Student: The target is diaminopimelate epimerase from Jeotgalibacillus: MFEDFRFYFDIHQVVATETDAYTVYVKTRILDHEKKEYFEGIVRVDLNPVGIFPKPADIAKSVAPNDLRRKLGMEIKRYIKPQRRFLYELA

The starting binder is a nanobody: QVQLQESGGGLVQAGGSLRLSCAASGRTISTYSMGWFRQAPGKEREFVAAVFWEGVPPYNADSVKGRFTISRDNAKNTVSLQMNSLKPEDTAVYYCAAARGLPLRASQYDYWGQGTQVTVSS

Structure prediction before any mutation:
């Protein structure tokens, strides 16, 4: 159902919250299978030495179906993971 | 329910400044995202800027970055838009809006004001 949805991300801002902990403000665009905009907004992502944690409340406000929420969470983590070092420099 | 009323619109020369205000009533806006949108004749309503709750950075559309500043005053239950270096293409009806979450699209905002006209002459 959501295989054809397209996810686009951009970094709006990175804010240091504690030593080695950050909140990344990710501008998120989702297009449906007809390439129409389904959602555009900010999803906050917490980074710390334990991992990458998109905020569940922001995901829930972005999309309704549970399968889409899980997919959005996975897509954001996939986007953030390879660029963690760069994001620390933006803080 | 949240009721919103814009003020501060008017006629201004290019390069000038204007400050819009949005008064909210019915509920406090402290937990709401507040946005400004604008609509020029013959065009669709477009996002201008959003301010979220405390501790969350505001977001500005690229077309107004560096020129417009959105701010909120929770004690007065108001949101403001400081518009500097105005251009003729900024001419539009400006709308204040409120929503839950951190949305950037008009369709995701639940409460709307009636709008205030801003006209920038060359």
């Amino acid at each position: 159902m959501f295989e054809d949805f397209r996810f686009y991300f951009d970094i709006h801002q990175v804010v240091a919250t504690e030593t080695d902990a950050y909140t990344v403000y990710v501008k998120t665009r989702i297009l449906d299978h007809e390439k129409k905009e389904y959602f555009e907004g900010i999803v906050r992502v917490d980074l710390n030495p334990v991992g990458i944690f998109p905020k569940p409340a922001d995901i829930a406000k972005s999309v309704a179906p549970n399968d889409l929420r899980r997919k959005l969470g996975m897509e954001i983590k996939r986007y953030i993971k390879p660029q963690r070092r760069f994001l620390y420099e933006l803080a | 329910q949240v009721q919103l009323q814009e003020s501060g619109g008017g006629l201004v020369q290019a390069g000038g400044s204007l400050r819009l205000s949005c008064a909210a009533s019915g509920r406090t806006i402290s937990t709401y995202s507040m946005g400004w949108f604008r609509q020029a004749p013959g065009k669709e309503r477009e996002f201008v800027a959003a301010v979220f709750w405390e501790g969350v950075p505001p977001y500005n559309a690229d077309s107004v970055k560096g020129r417009f500043t959105i701010s909120r005053d929770n004690a007065k239950n108001t949101v403001s838009l400081q518009m500097n270096s105005l251009k003729p293409e900024d001419t539009a009806v400006y709308y204040c809006a409120a929503a839950r979450g951190l949305p950037l699209r008009a369709s995701q905002y639940d409460y709307w004001g009636q709008g205030t006209q801003v006209t920038v002459s060359s």

How does it sit?

Tutor: Numbering each chain sequentially, without an antibody scheme, the binder's CDR2 lies against target H12, Q13, Y25, K27 and I42. In CDR3, L102 and L104 pair backbone to backbone with the target strand at I42 and E40, while R105 and Q108 meet target E37 and F39. All structures and binding effects here are computed, not measured.

Student: Binder Y59 packs against target H12, K27 and I42, hydrogen bonding to K27. Is Y59->W expected to increase affinity over the parent sequence, our best design so far?

Tutor: No, a large decrease is expected. No reliable pose emerges, but the larger ring may not fit.

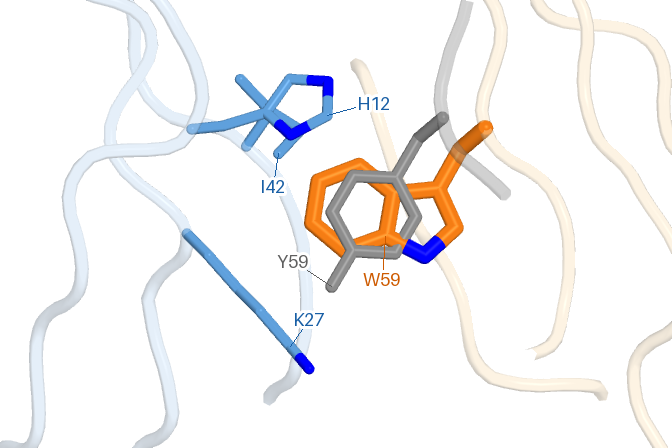
Y59->W beside target H12, K27 and I42, with the old side chain gray, the new one orange and target residues blue. Here and below, any dashes link polar atoms that lie close in one sampled model; the text counts only contacts that most of the models share.

Student: P58's backbone hydrogen bonds to target H12, and G101 grazes target K61. Would P58->I/G101->K help or hurt?

Tutor: Hurt, badly, in the prediction, and the placement is uncertain. Losing proline's rigidity or putting lysine near lysine could each be responsible.

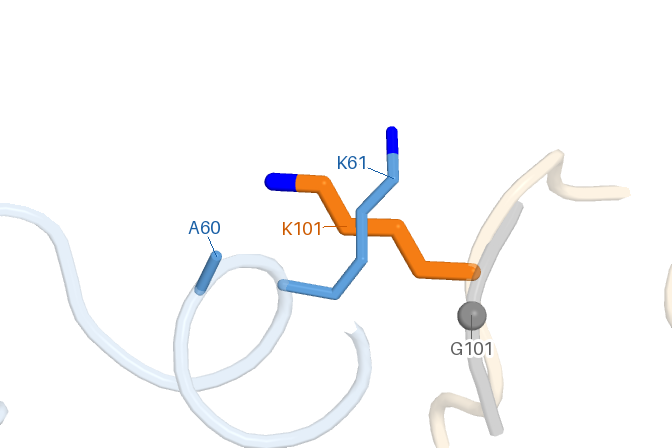
G101->K overlaid on the parent pose, near target A60 and K61.

Student: R100 brushes target K61, while L102 pairs with target I42 and packs against I42 and R44. How does R100->Y/L102->Y change binding?

Tutor: It erodes predicted binding, leaving no dependable pose. A ring at 102 might crowd the strand pairing, though neither replacement is isolated.

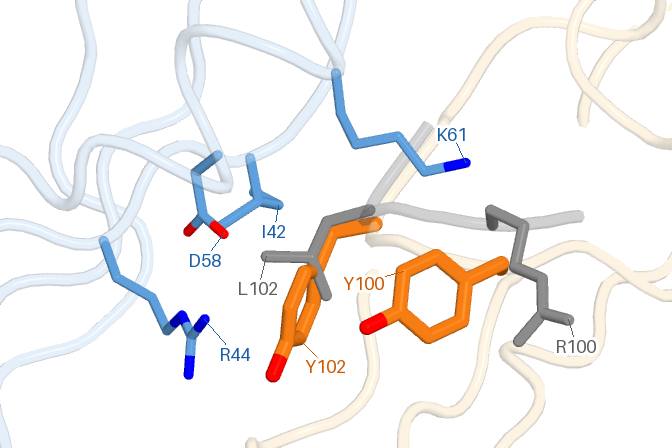
R100->Y/L102->Y near target I42, R44, D58 and K61.

Student: L104 pairs with target E40 and rests on E40, G41 and I42. Does L104->I outperform the parent sequence?

Tutor: No, it is predicted to underperform by far, without a settled pose. Isoleucine is equally hydrophobic but branches nearer the backbone, so shape probably matters.

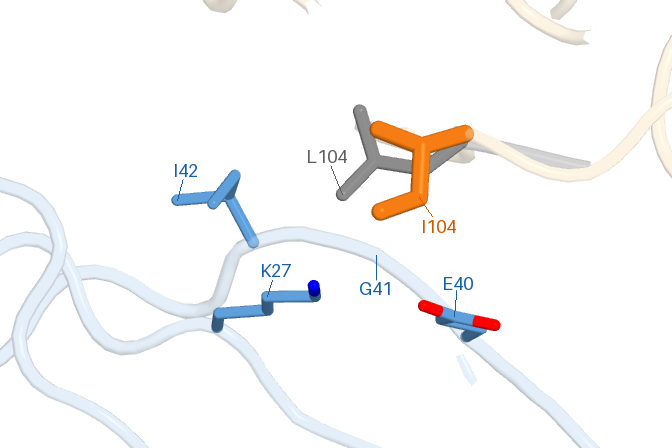
L104->I beside target K27, E40, G41 and I42.

Student: V56 packs against target Y25. If the parent sequence acquires V56->Y, which way would binding move?

Tutor: Downward, the prediction suggests. The docking is unclear, but a spot suited to valine may lack room for a ring.

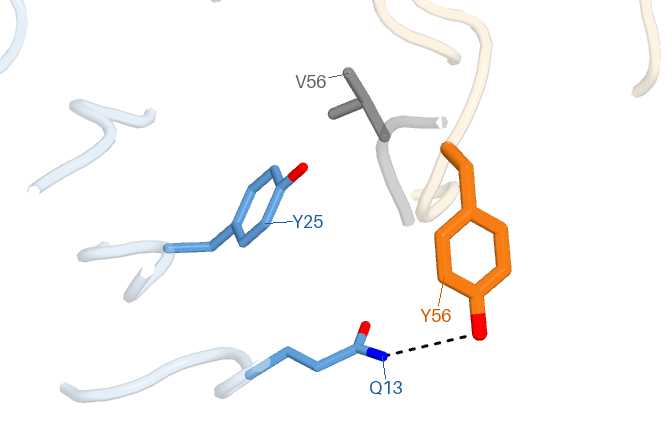
V56->Y near target Q13 and Y25.

Student: G55's backbone hydrogen bonds to target Y25, and G101 skims target K61. What happens to predicted affinity with G55->L/G101->P?

Tutor: It falls steeply, with no trustworthy pose. Glycine permits backbone angles other residues resist, so either loop could be strained.

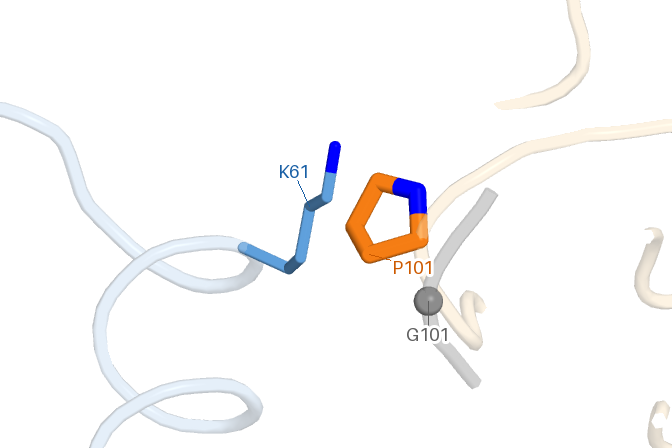
G101->P overlaid on the parent pose, near target K61.

Student: P103 lightly touches target E40 and G41. R105 packs against target E37 and E40, forming a salt bridge with E37. Is P103->E/R105->N expected to increase affinity?

Tutor: No, a large decrease is expected, and the pose is unresolved. Glutamate near target E40 may be repelled, but the asparagine could also contribute.

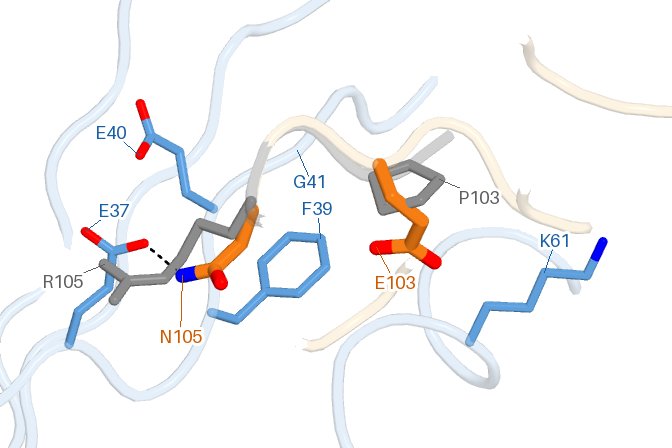
P103->E/R105->N near target E37, F39, E40, G41 and K61.

Student: Q108 leans on target F39. Would Q108->Y help or hurt?

Tutor: Hurt, considerably, as modelled. No convincing complex appears; perhaps a rigid ring fits this spot less well than a flexible chain.

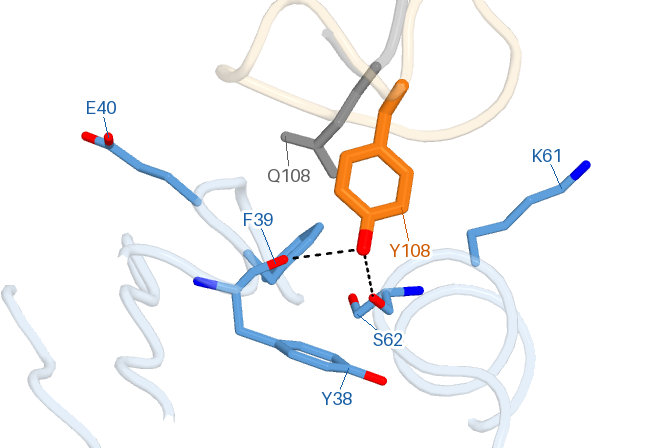
Q108->Y near target Y38, F39, E40, K61 and S62.

Student: Back to L102, which lies on target I42 and R44. How does L102->R change binding?

Tutor: It sharply erodes predicted binding, and the pose is doubtful. Arginine plausibly brings too much length, along with a positive charge beside target R44.

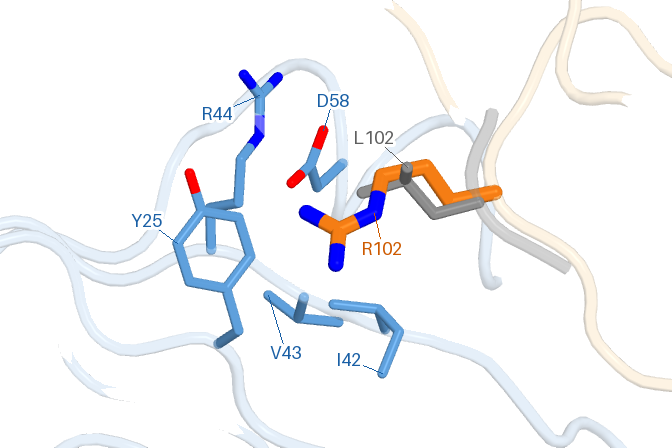
L102->R overlaid on the parent pose, near target Y25, I42, V43, R44 and D58.

Student: F52 packs against target I42, and V56 against target Y25. Does F52->R/V56->P outperform the parent sequence?

Tutor: No, it falls far short in the prediction, with no firm placement. Charge against hydrophobic I42 or a proline distorting CDR2 could each explain it.

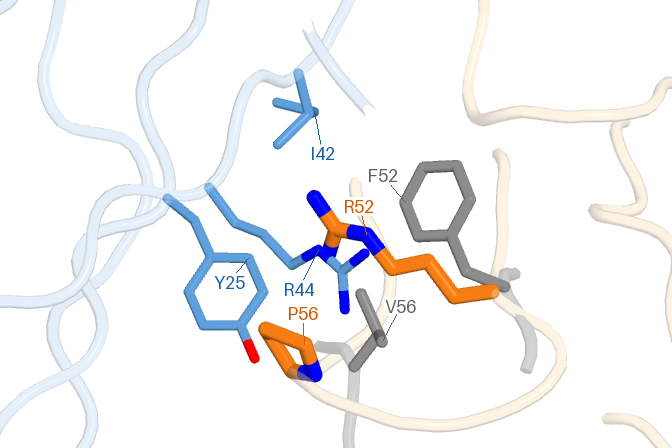
F52->R/V56->P overlaid on the parent pose, near target Y25, I42 and R44.

Student: R105 contacts target E37 and E40. With R105->Y, which way would binding move?

Tutor: Far downward, by the prediction. Without a reliable pose, I can only suggest that a broad, stiff ring suits this strand edge poorly.

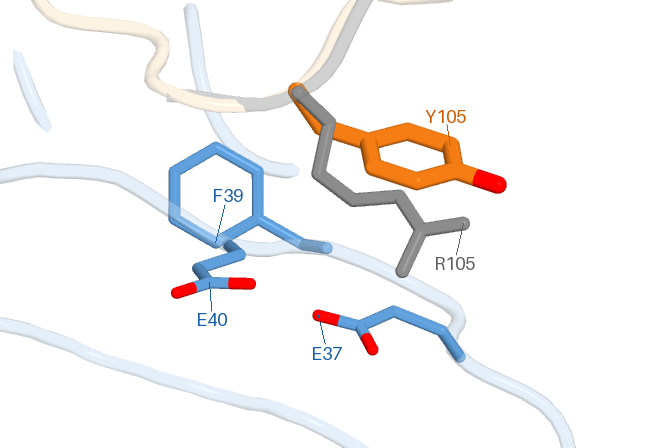
R105->Y near target E37, F39 and E40.

Student: Take R105 again, with its salt bridge to target E37. Describe the change in predicted affinity from R105->M.

Tutor: Predicted affinity rises, and this design becomes the parent sequence. Methionine packs along target E37, Y38, F39 and E40. The salt bridge appears dispensable: a slender, flexible, nonpolar chain probably follows this surface, including its aromatic residues, better than arginine or tyrosine.

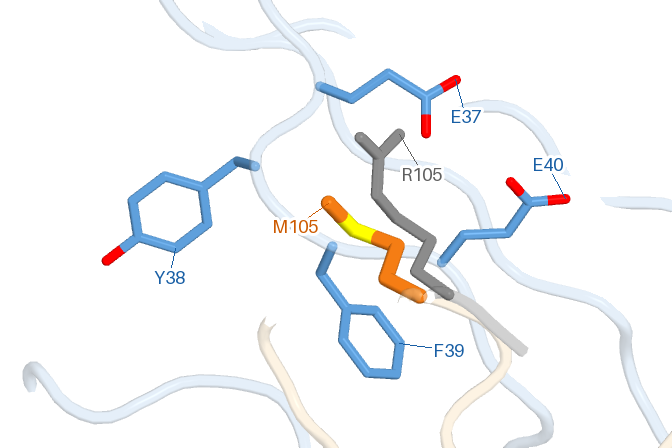
R105->M beside target E37, Y38, F39 and E40.

Student: Q108 rests against target F39. Is Q108->R expected to increase affinity?

Tutor: Yes, a large increase is expected. Arginine keeps the F39 packing and hydrogen bonds to the backbones of target Y38, K61 and S62. Its reach and multiple donors likely let it bridge strand and helix. The parent sequence now carries R105->M/Q108->R.

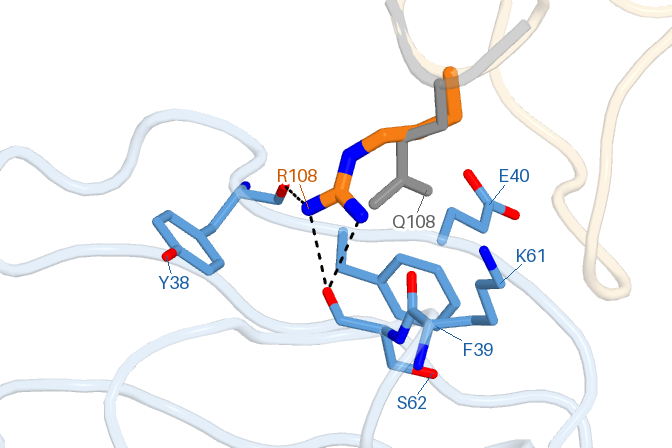
Q108->R beside target Y38, F39, E40, K61 and S62.

Student: L104 covers target E40, G41 and I42. Would L104->Q help or hurt?

Tutor: Hurt, greatly, in the prediction, with no credible pose. A polar amide is probably a poor substitute for leucine's nonpolar packing.

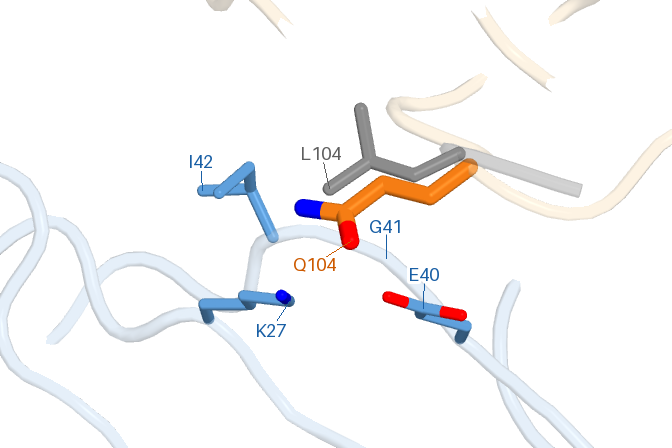
L104->Q overlaid on the parent pose, near target K27, E40, G41 and I42.

Student: F52 touches target I42, while R108 engages target Y38, F39, K61 and S62. How does F52->L/R108->G change binding?

Tutor: It severely erodes predicted binding, leaving the pose undetermined. Glycine cannot supply arginine's side-chain hydrogen bonds, although shrinking F52 may cost something too.

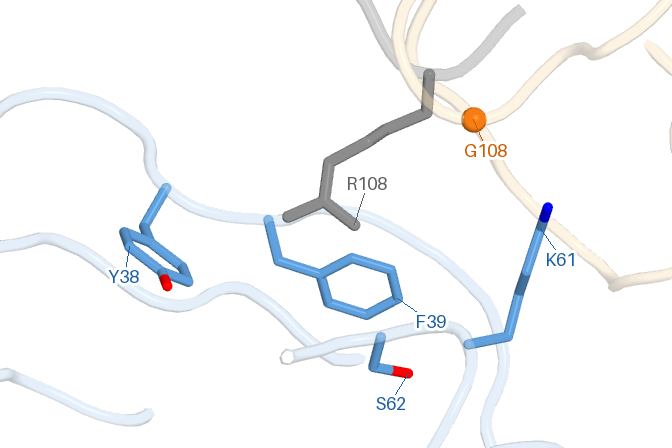
R108->G near target Y38, F39, K61 and S62.

Student: L104 still sits on target E40, G41 and I42. Does L104->I outperform the current parent sequence?

Tutor: No, it is predicted to underperform. Isoleucine retains the backbone pairing with E40 and packs against target K27, E40 and G41, but leaves I42. Leucine's shape again seems the better fit.

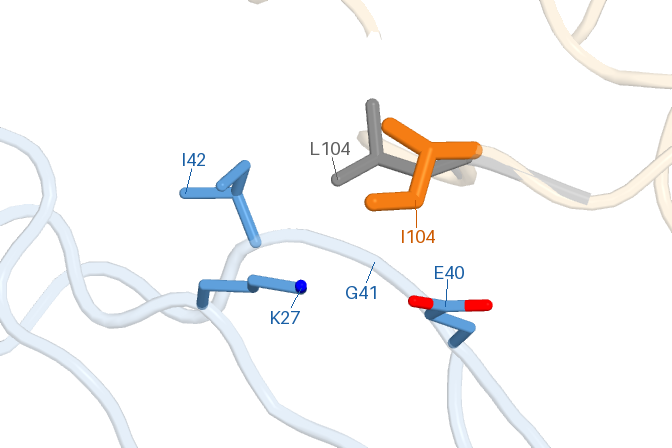
L104->I beside target K27, E40, G41 and I42.

Student: Y59 meets target H12, K27 and I42, and L104 meets target E40, G41 and I42. Which way would Y59->W/L104->I move binding?

Tutor: Steeply downward, as computed. W59 packs against target K27, G41 and I42 without the K27 hydrogen bond, while I104 keeps only E40. Binder P57 gains a backbone hydrogen bond to target H12, which apparently cannot offset the altered packing.

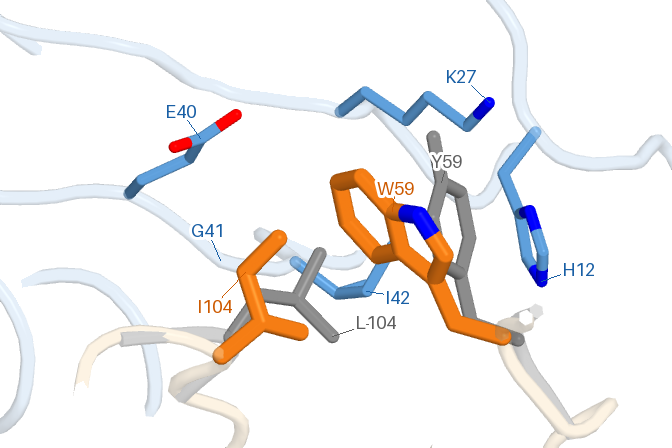
Y59->W/L104->I near target H12, K27, E40, G41 and I42.

Student: And Y59->W alone, replacing that tyrosine against target H12, K27 and I42? What happens to predicted affinity?

Tutor: It falls sharply. Tryptophan touches H12 and K27 but loses I42 and the hydrogen bond. Since it fares poorly in both backgrounds, excess bulk is a plausible cause.

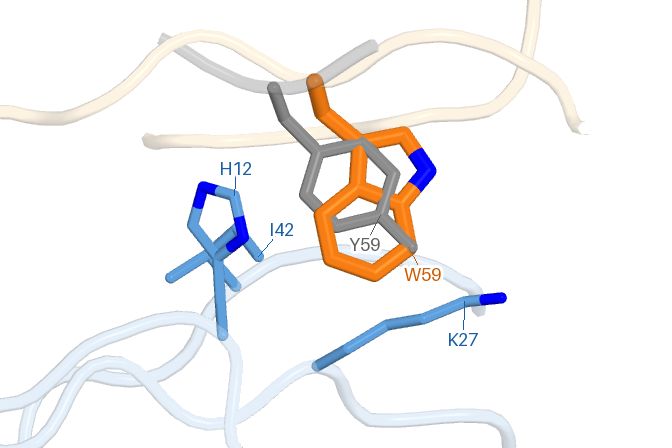
Y59->W beside target H12, K27 and I42.

Student: P57 packs against target Q13 and Y25, and Y59 against target H12, K27 and I42. Is P57->T/Y59->T expected to increase affinity?

Tutor: Yes, an increase is expected, and both replacements are kept. T57 hydrogen bonds through its backbone to target H12 and Q13, and through its side chain to Q13, while T59 only grazes H12. Binder G55 switches its hydrogen bond from target Y25 to Q13, and P58 loses its bond to H12. L102 gains target Y25, and L104 trades target I42 for K27.

Threonine offers a backbone NH and a hydroxyl that proline lacks, and a smaller residue 59 may let the loop resettle, but their contributions cannot be separated.

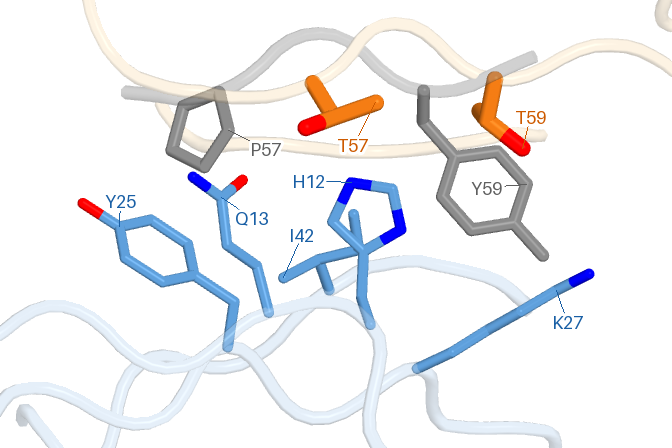
P57->T/Y59->T near target H12, Q13, Y25, K27 and I42.

Student: Which design is best overall?

Tutor: The one carrying P57->T/Y59->T/R105->M/Q108->R, predicted to bind far better than the start, with a confidently modelled interface: QVQLQESGGGLVQAGGSLRLSCAASGRTISTYSMGWFRQAPGKEREFVAAVFWEGVTPTNADSVKGRFTISRDNAKNTVSLQMNSLKPEDTAVYYCAAARGLPLMASRYDYWGQGTQVTVSS

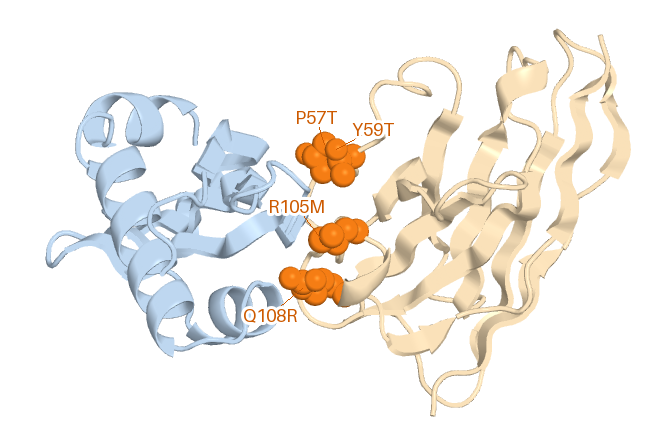
The final complex, with the target pale blue, the binder pale orange and side chains differing from the start as orange spheres.

Student: What does this target want from a binder?

Tutor: The predictions favor leucines at binder positions 102 and 104, paired with the target strand at I42 and E40. They favor flexible, nonpolar methionine at 105 over target Y38 and F39, and arginine at 108 bonding to the backbone of target Y38, K61 and S62. Binder D110 adds a salt bridge to target K61.

In CDR2, they favor hydrophobic F52 on target I42, compact V56 on target Y25, and the threonine pair at 57 and 59, with G55 and T57 hydrogen bonding to target Q13. Binder W53 also packs against target R44.

They disfavor tryptophan at 59, tyrosine at 56, 105 or 108, arginine at 102, and isoleucine or glutamine at 104. Replacing the glycines at 55 and 101 also looks risky, though that evidence comes only from paired replacements.